User: The target is the addiction module toxin RelE from Campylobacterota: MKILYSGTFKKSAKKLSKHYKSFKKDLNLFITSLNDNPNQGTKLAQGLYKVRIKNSDNNKGKSAGYRIITYSIIEDEIFLVDIYSKSEMENISDVAIDMIVYEYKKG

The starting nanobody, numbered sequentially along its chain, is: QVQLVESGGGLVQPGRSLRLSCAASGYTLSNYIVAWYRQAPGKQRELVASIFRDGSTDYADSVKGRFTISRDNGKNTVYLQMNSLKPEDTAVYYCNVITSDYWGQGTQVTVSS

Modelled complex:
């Protein structure tokens, strides 16, 4: 399984890793799980999924874990579009997803 | 069910022009990035031109200056104007929204003397 990361994902992950001690561990568990279950979560469109992962630092009531947007159209390849905490934003916009996927498809 | 239908292909001589159309039902195309792709026999499908929500455009290097993508929001249609056609432009041309991997039949463009 080849895993690719958008520039936006890398920036968002860097911010989250500064905010949450458990972030790298929680993300690594998800990344490892992709080898066995590449199309996890709720389907948003063909190849696009929204995956909920646990935030192990989160003891604050309804502050939900992270959301990851994944895109998979090529056999054995997954593109990580973006990641966010629900406490940071409700949803990523369709426009933002489209721009990130465009850059991926352009090469 | 969403459908995108390509039309306007044909057989033309080198140096001539064609205009392709991409008509949609079930989508409002101005809400998406819409792109034209092409696939020659034995080759992978490649992205050739894109139009963004704000009307801005982008092109593959091989077609810059010769091809123009445009959108008519009133007709919910995207066009590809192909000028100065070359034999290497011979392919089946497809349109799609950028995140979809559902493909129609496309429209054949053949550039030959």

Model: Every structure and binding effect described here is a computed prediction, not a measurement.

User: The first step is F52Y/D101T, in the binder's CDR2 and CDR3. What happens?

Model: The pair is predicted to be strongly deleterious. In the starting design, F52 rests against the target's M99 and Y102, and D101 against its I73. The variant has no reliable placement on the target, so neither swap can be singled out. The starting design remains the parent, the best so far, on which each step builds.

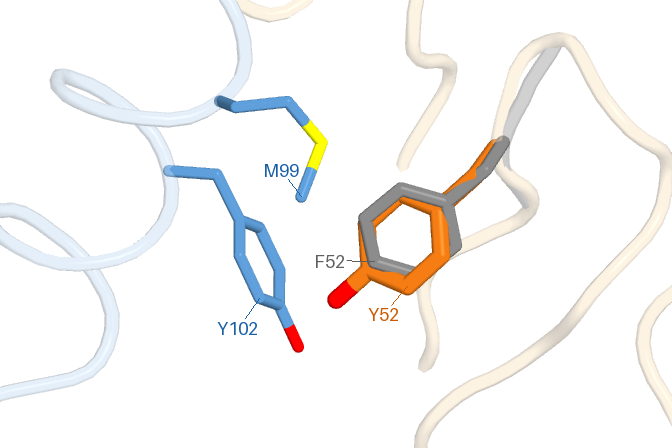
F52Y overlaid on the parent's pose, with the old side chain gray, the new one orange and the target's M99 and Y102 blue. Here and below, any dashes link polar atoms that lie close in one sampled model; the text counts only contacts that most of the models share.

User: What about F52L/T99N?

Model: The calculation disfavors it. Leucine removes the aromatic ring at binder position 52. T99, in CDR3, makes a backbone hydrogen bond to the target's Y71 and lies against its D98 and V101, and asparagine may be too polar there. With the variant's pose uncertain, that is only a guess.

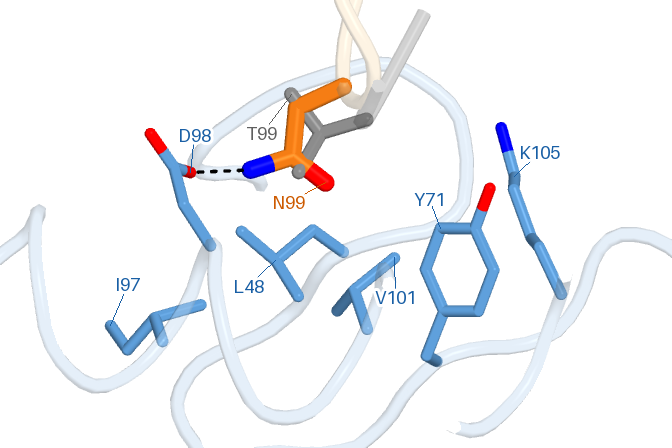
T99N with the target's Y71, D98 and V101.

User: And F52W on its own?

Model: It is predicted to bind worse, and the model cannot place it with confidence. Tryptophan is aromatic like phenylalanine but bulkier, which suggests that aromatic character alone is not enough beside the target's M99 and Y102.

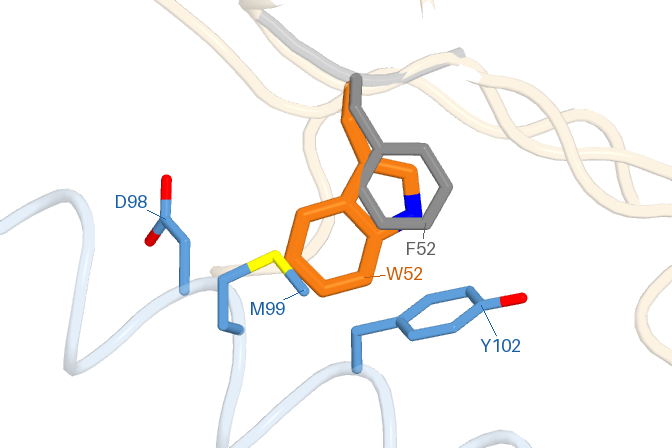
F52W laid onto the parent's pose, near the target's D98, M99 and Y102.

User: How does F52K/T99I fare?

Model: By the model, it is much less likely to bind. Lysine puts a charge where the binder's ring meets the target's M99 and Y102, while isoleucine removes the hydroxyl near the target's V101. No dependable pose emerges, and the two effects cannot be separated.

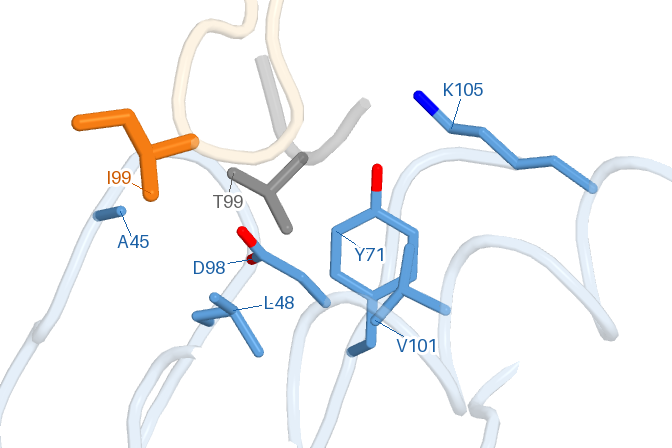
T99I superimposed on the parent's pose, with the target's L48, Y71 and V101.

User: What does I33L/S50G do, in CDR1 and CDR2?

Model: It is predicted to be beneficial and becomes the parent. L33 keeps isoleucine's contacts with the target's D98 and Y102 but loses M99, and G50 only grazes the target's Y102, which serine lay against. Elsewhere, the binder's R53 gains the target's D94, and its I98 gains the target's V101. The two swaps may together let the binder settle more closely along that helix.

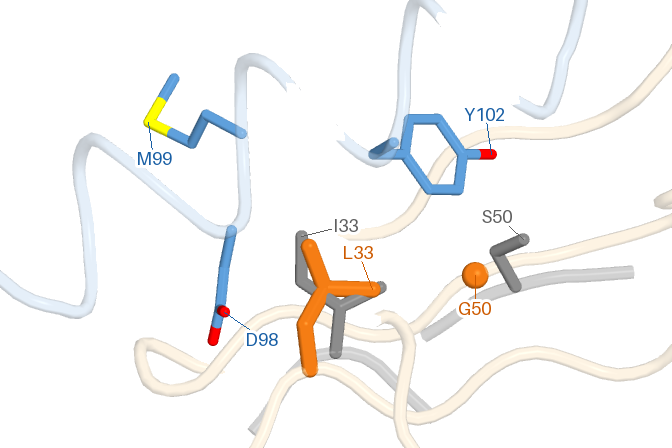
I33L and S50G beside the target's D98, M99 and Y102.

User: From that parent, what about R53F/T99E?

Model: The model predicts far worse binding, with no trustworthy pose. In the parent, R53 of CDR2 touches the target's D94 and V95 and forms a salt bridge with its D98. Phenylalanine cannot make that bridge, and glutamate at binder position 99 brings a negative charge near the same aspartate. Either could be costly.

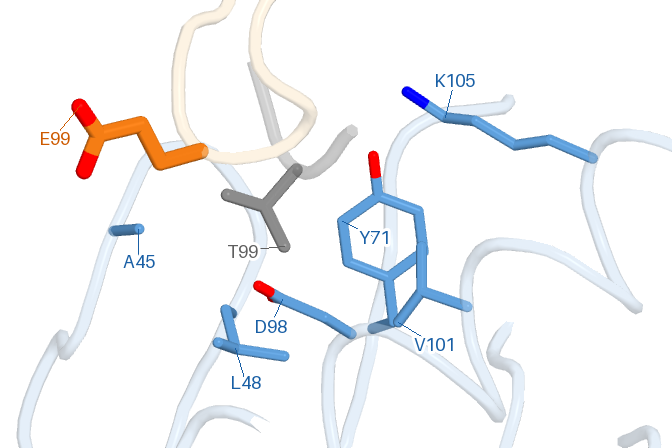
T99E overlaid on the parent's pose, near the target's Y71, D98 and V101.

User: And F52R alone?

Model: This swap is strongly disfavored by the calculation. In this parent, F52 leans on the target's Y102, while the arginine variant finds no convincing pose. The site seems to suit a nonpolar ring of phenylalanine's size more than a long, charged chain.

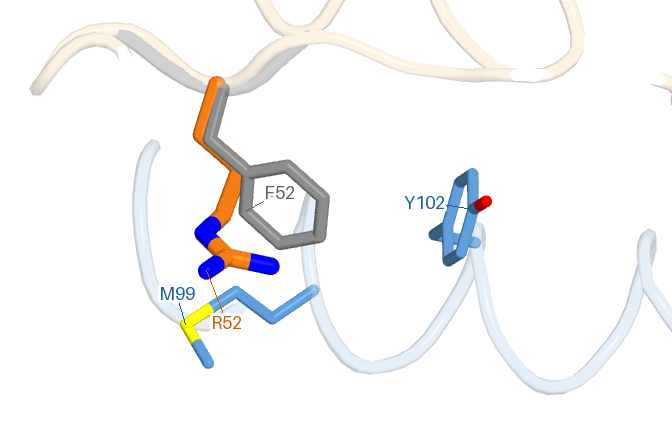
F52R laid onto the parent's pose, with the target's M99 and Y102.

User: What comes of R53S/Y59V, both in CDR2?

Model: The pair is predicted to be deleterious. S53 only brushes the target's V95, giving up D94 and the salt bridge to D98, and V59 lacks Y59's backbone hydrogen bond to the target's K106. The binder's G50 gains a backbone bond to the target's Y102, but its T99 loses the target's Y71 and V101, and its S100 loses a backbone bond to K105. The effect appears to spread from CDR2 to CDR3.

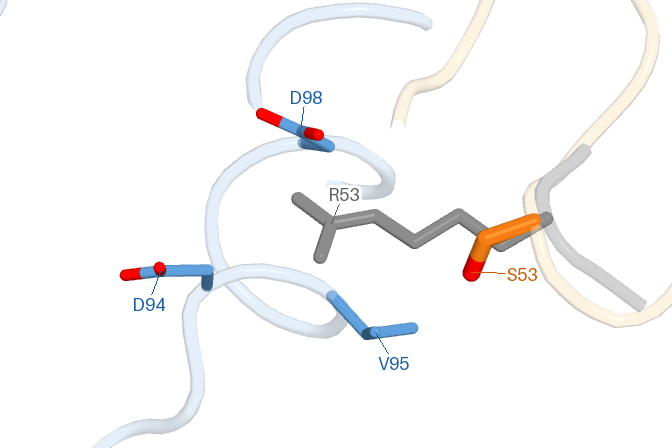
R53S with the target's D94, V95 and D98.

User: How about G50F/T99N?

Model: Binding is much less likely, by the model, and the pose is unresolved. A large ring replacing the binder's glycine could crowd the target's Y102. Asparagine also changes the binder residue that meets the target's Y71 and V101, so crowding may not be the whole explanation.

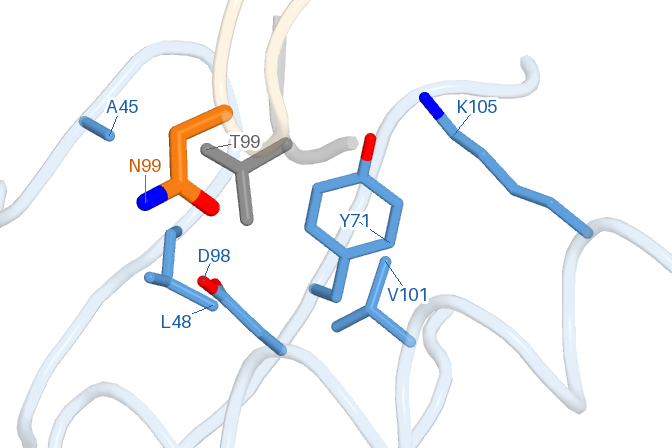
T99N superimposed on the parent's pose, near the target's Y71, V101 and K105.

User: What happens with L33I/Y59I?

Model: It is predicted to bind worse. I33 regains the target's M99 alongside D98 and Y102, but I59 lacks the backbone bond to the target's K106. The binder's R53 also loses the target's D94, and its T99 and S100 lose their backbone bonds to the target's Y71 and K105. Those CDR3 bonds also vanish in the Y59V variant, so Y59 may help position the binder, though it is not swapped alone in either.

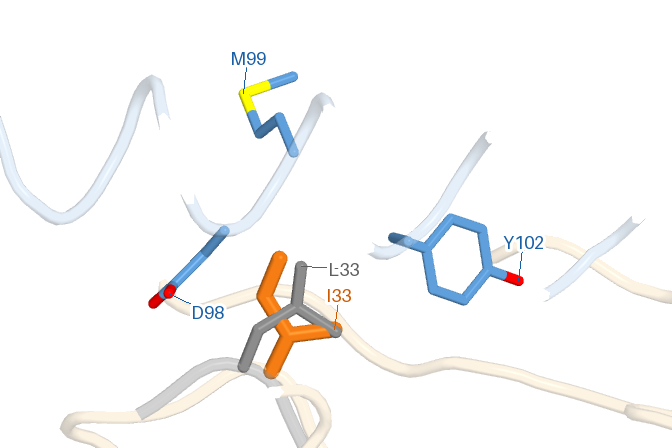
L33I beside the target's D98, M99 and Y102.

User: And D101I, in CDR3?

Model: The calculation favors it, making it the new parent. The binder's aspartate lies against the target's I73, whereas isoleucine nestles against its Q46 and Y71. A branched hydrocarbon probably suits this uncharged patch better than a carboxylate, which is costly to shield from water.

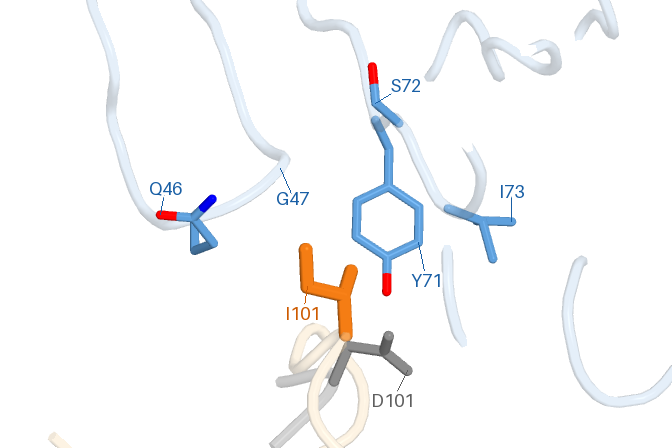
D101I with the target's Q46, Y71 and I73.

User: What about Y102F in the binder's CDR3?

Model: It is predicted to be neutral, so the parent stays. The binder's Y102 both touches the target's Q46 and hydrogen-bonds to it. Phenylalanine keeps the contact without the bond, suggesting that the hydroxyl adds little.

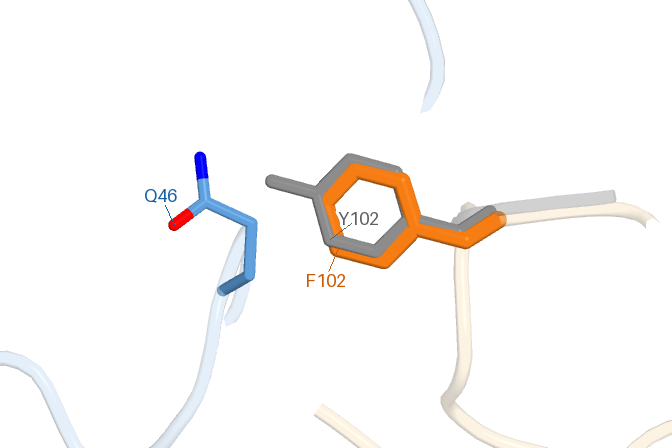
The binder's Y102F swap next to the target's Q46.

User: How does I98F do?

Model: The prediction is for much worse binding. The binder's I98, in CDR3, sits among the target's D98, V101, Y102 and K105, with a backbone hydrogen bond to K105. The variant cannot be placed reliably, plausibly because a rigid ring does not fit a space that suits isoleucine.

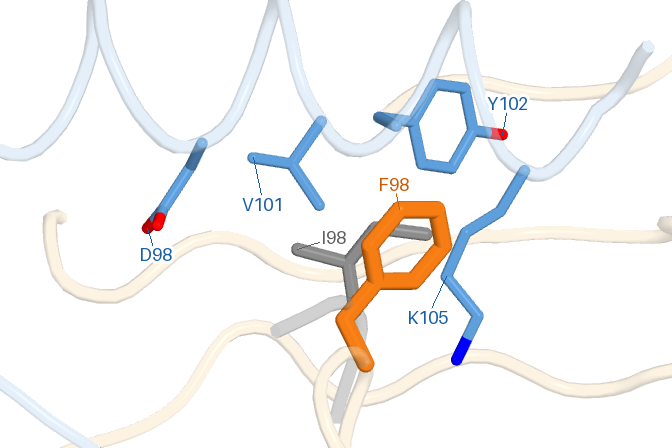
I98F amid the target's D98, V101, Y102 and K105.

User: And G50T/D58S, in CDR2?

Model: The model rates it less likely to bind. T50 makes fuller contact with the target's Y102 than glycine does. S58 keeps aspartate's hydrogen bond to that tyrosine but loses both the close packing with it and the salt bridge to the target's K106. The binder's framework residues Y37 and L47 also leave the target's K105. The missing charge is a plausible cause, but threonine's added bulk could contribute.

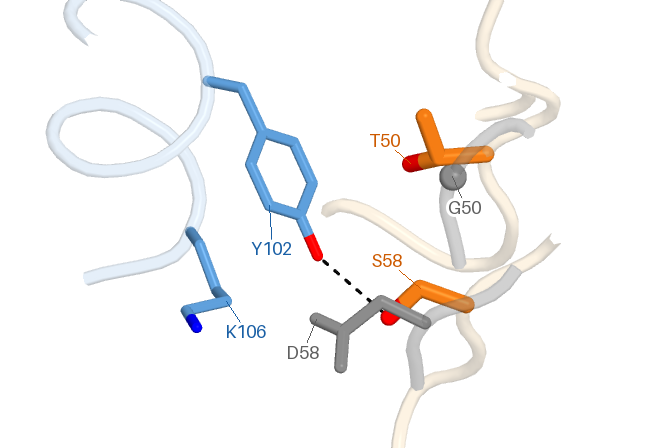
D58S and G50T with the target's Y102 and K106.

User: What does D58I/I98V do?

Model: It is predicted to be highly deleterious, and no credible pose results. Isoleucine at binder position 58 can make neither aspartate's hydrogen bond to the target's Y102 nor its salt bridge to K106. Valine at binder position 98 is a carbon shorter and may leave a gap against the target's helix. Each swap's share is unknown.

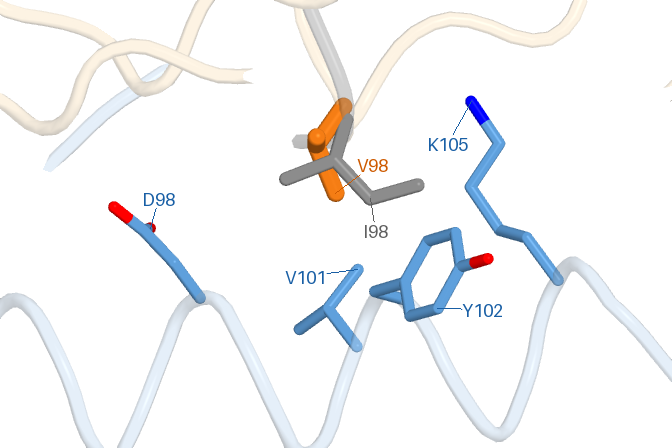
I98V among the target's D98, V101, Y102 and K105.

User: How about L33Q/Y102S on the binder?

Model: This pair is disfavored by the calculation. Q33 still meets the target's D98 and Y102, but with a polar amide. S102 loses the hydrogen bond to the target's Q46 and hardly reaches it, while the binder's I101 picks up the target's I73. Since Y102F is neutral, the lost ring or the polarity at position 33 seems a likelier cause than the lost bond.

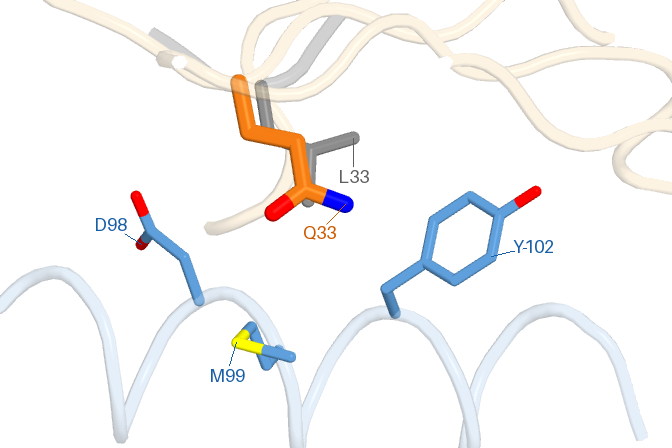
L33Q beside the target's D98, M99 and Y102.

User: And D58P/I101F?

Model: The model expects it to bind far worse. P58 still lies against the target's Y102 but loses the hydrogen bond and the salt bridge to K106. F101 merely skims the target's Q46, Y71, S72 and I73, without isoleucine's close fit. The binder's Y37 and L47 lose the target's K105, and its Y102 loses the bond to the target's Q46. Both swapped sites lose contacts, so either may be responsible.

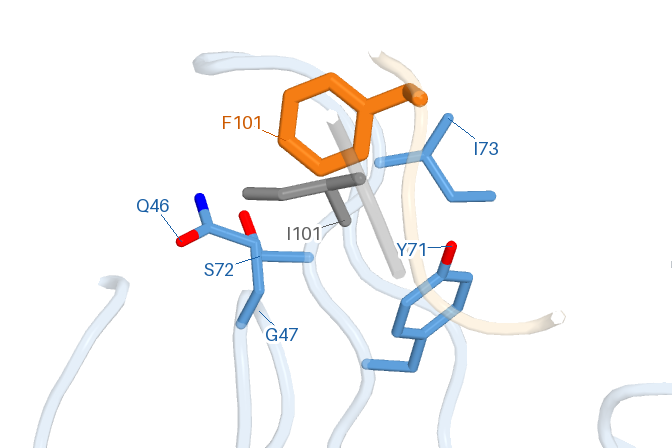
I101F with the target's Q46, Y71, S72 and I73.

User: What happens with T99I/S100A?

Model: It is predicted to be beneficial and takes over as the parent. Like threonine, I99 makes a backbone bond to the target's Y71 and rests against its V101. A100 keeps serine's backbone bond to the target's K105 but drops the one to Y71. These contacts do not explain the gain, though shedding hydroxyls near a largely nonpolar surface may help. T99I also appears in the strongly disfavored F52K/T99I, so a pair's outcome need not hold for each member.

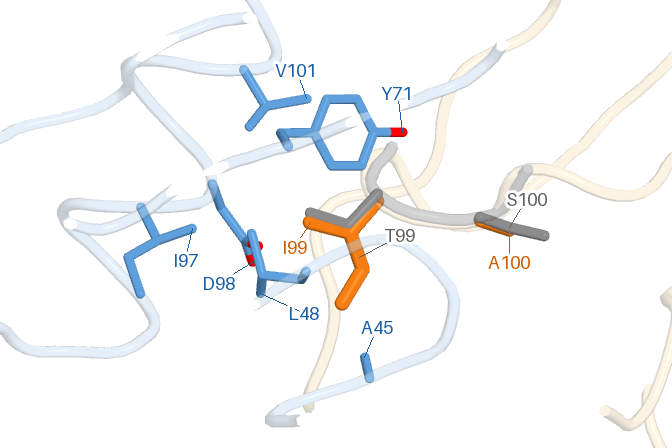
T99I and S100A near the target's L48, Y71 and V101.

User: Which design is best overall, and what does this target want?

Model: The best carries I33L/S50G/T99I/S100A/D101I. It is predicted to bind far better than the start, with a confidently modelled interface: QVQLVESGGGLVQPGRSLRLSCAASGYTLSNYLVAWYRQAPGKQRELVAGIFRDGSTDYADSVKGRFTISRDNGKNTVYLQMNSLKPEDTAVYYCNVIIAIYWGQGTQVTVSS

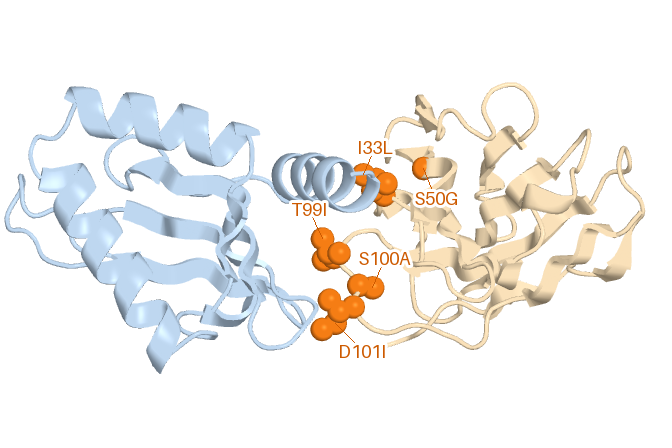
The final complex, with the target pale blue, the binder pale orange and side chains that differ from the start as orange spheres.

The predictions favor a close, mostly nonpolar fit along the target's helix from D94 to K106, with a charged partner near each end. On the binder, R53 pairs with the target's D98, while D58 pairs with its K106 and hydrogen-bonds to its Y102. Between them, the calculation prefers phenylalanine at binder position 52, isoleucine at 98, and leucine at 33 together with glycine at 50, all around the target's Y102. The framework's Y37 and L47 add contact with the target's K105.

In CDR3, the predictions favor I99 with A100, whose backbones bond to the target's Y71 and K105, and isoleucine at 101 against the target's Q46, Y71 and I73. Binder position 102 accepts either tyrosine or phenylalanine against the target's Q46.

The clearest things to avoid, by the model, are tryptophan or arginine at binder position 52 and phenylalanine at 98. Replacing the binder's R53, D58 or Y59, enlarging G50, or putting asparagine or glutamate at 99 also looks unfavorable, though that evidence comes only from paired swaps.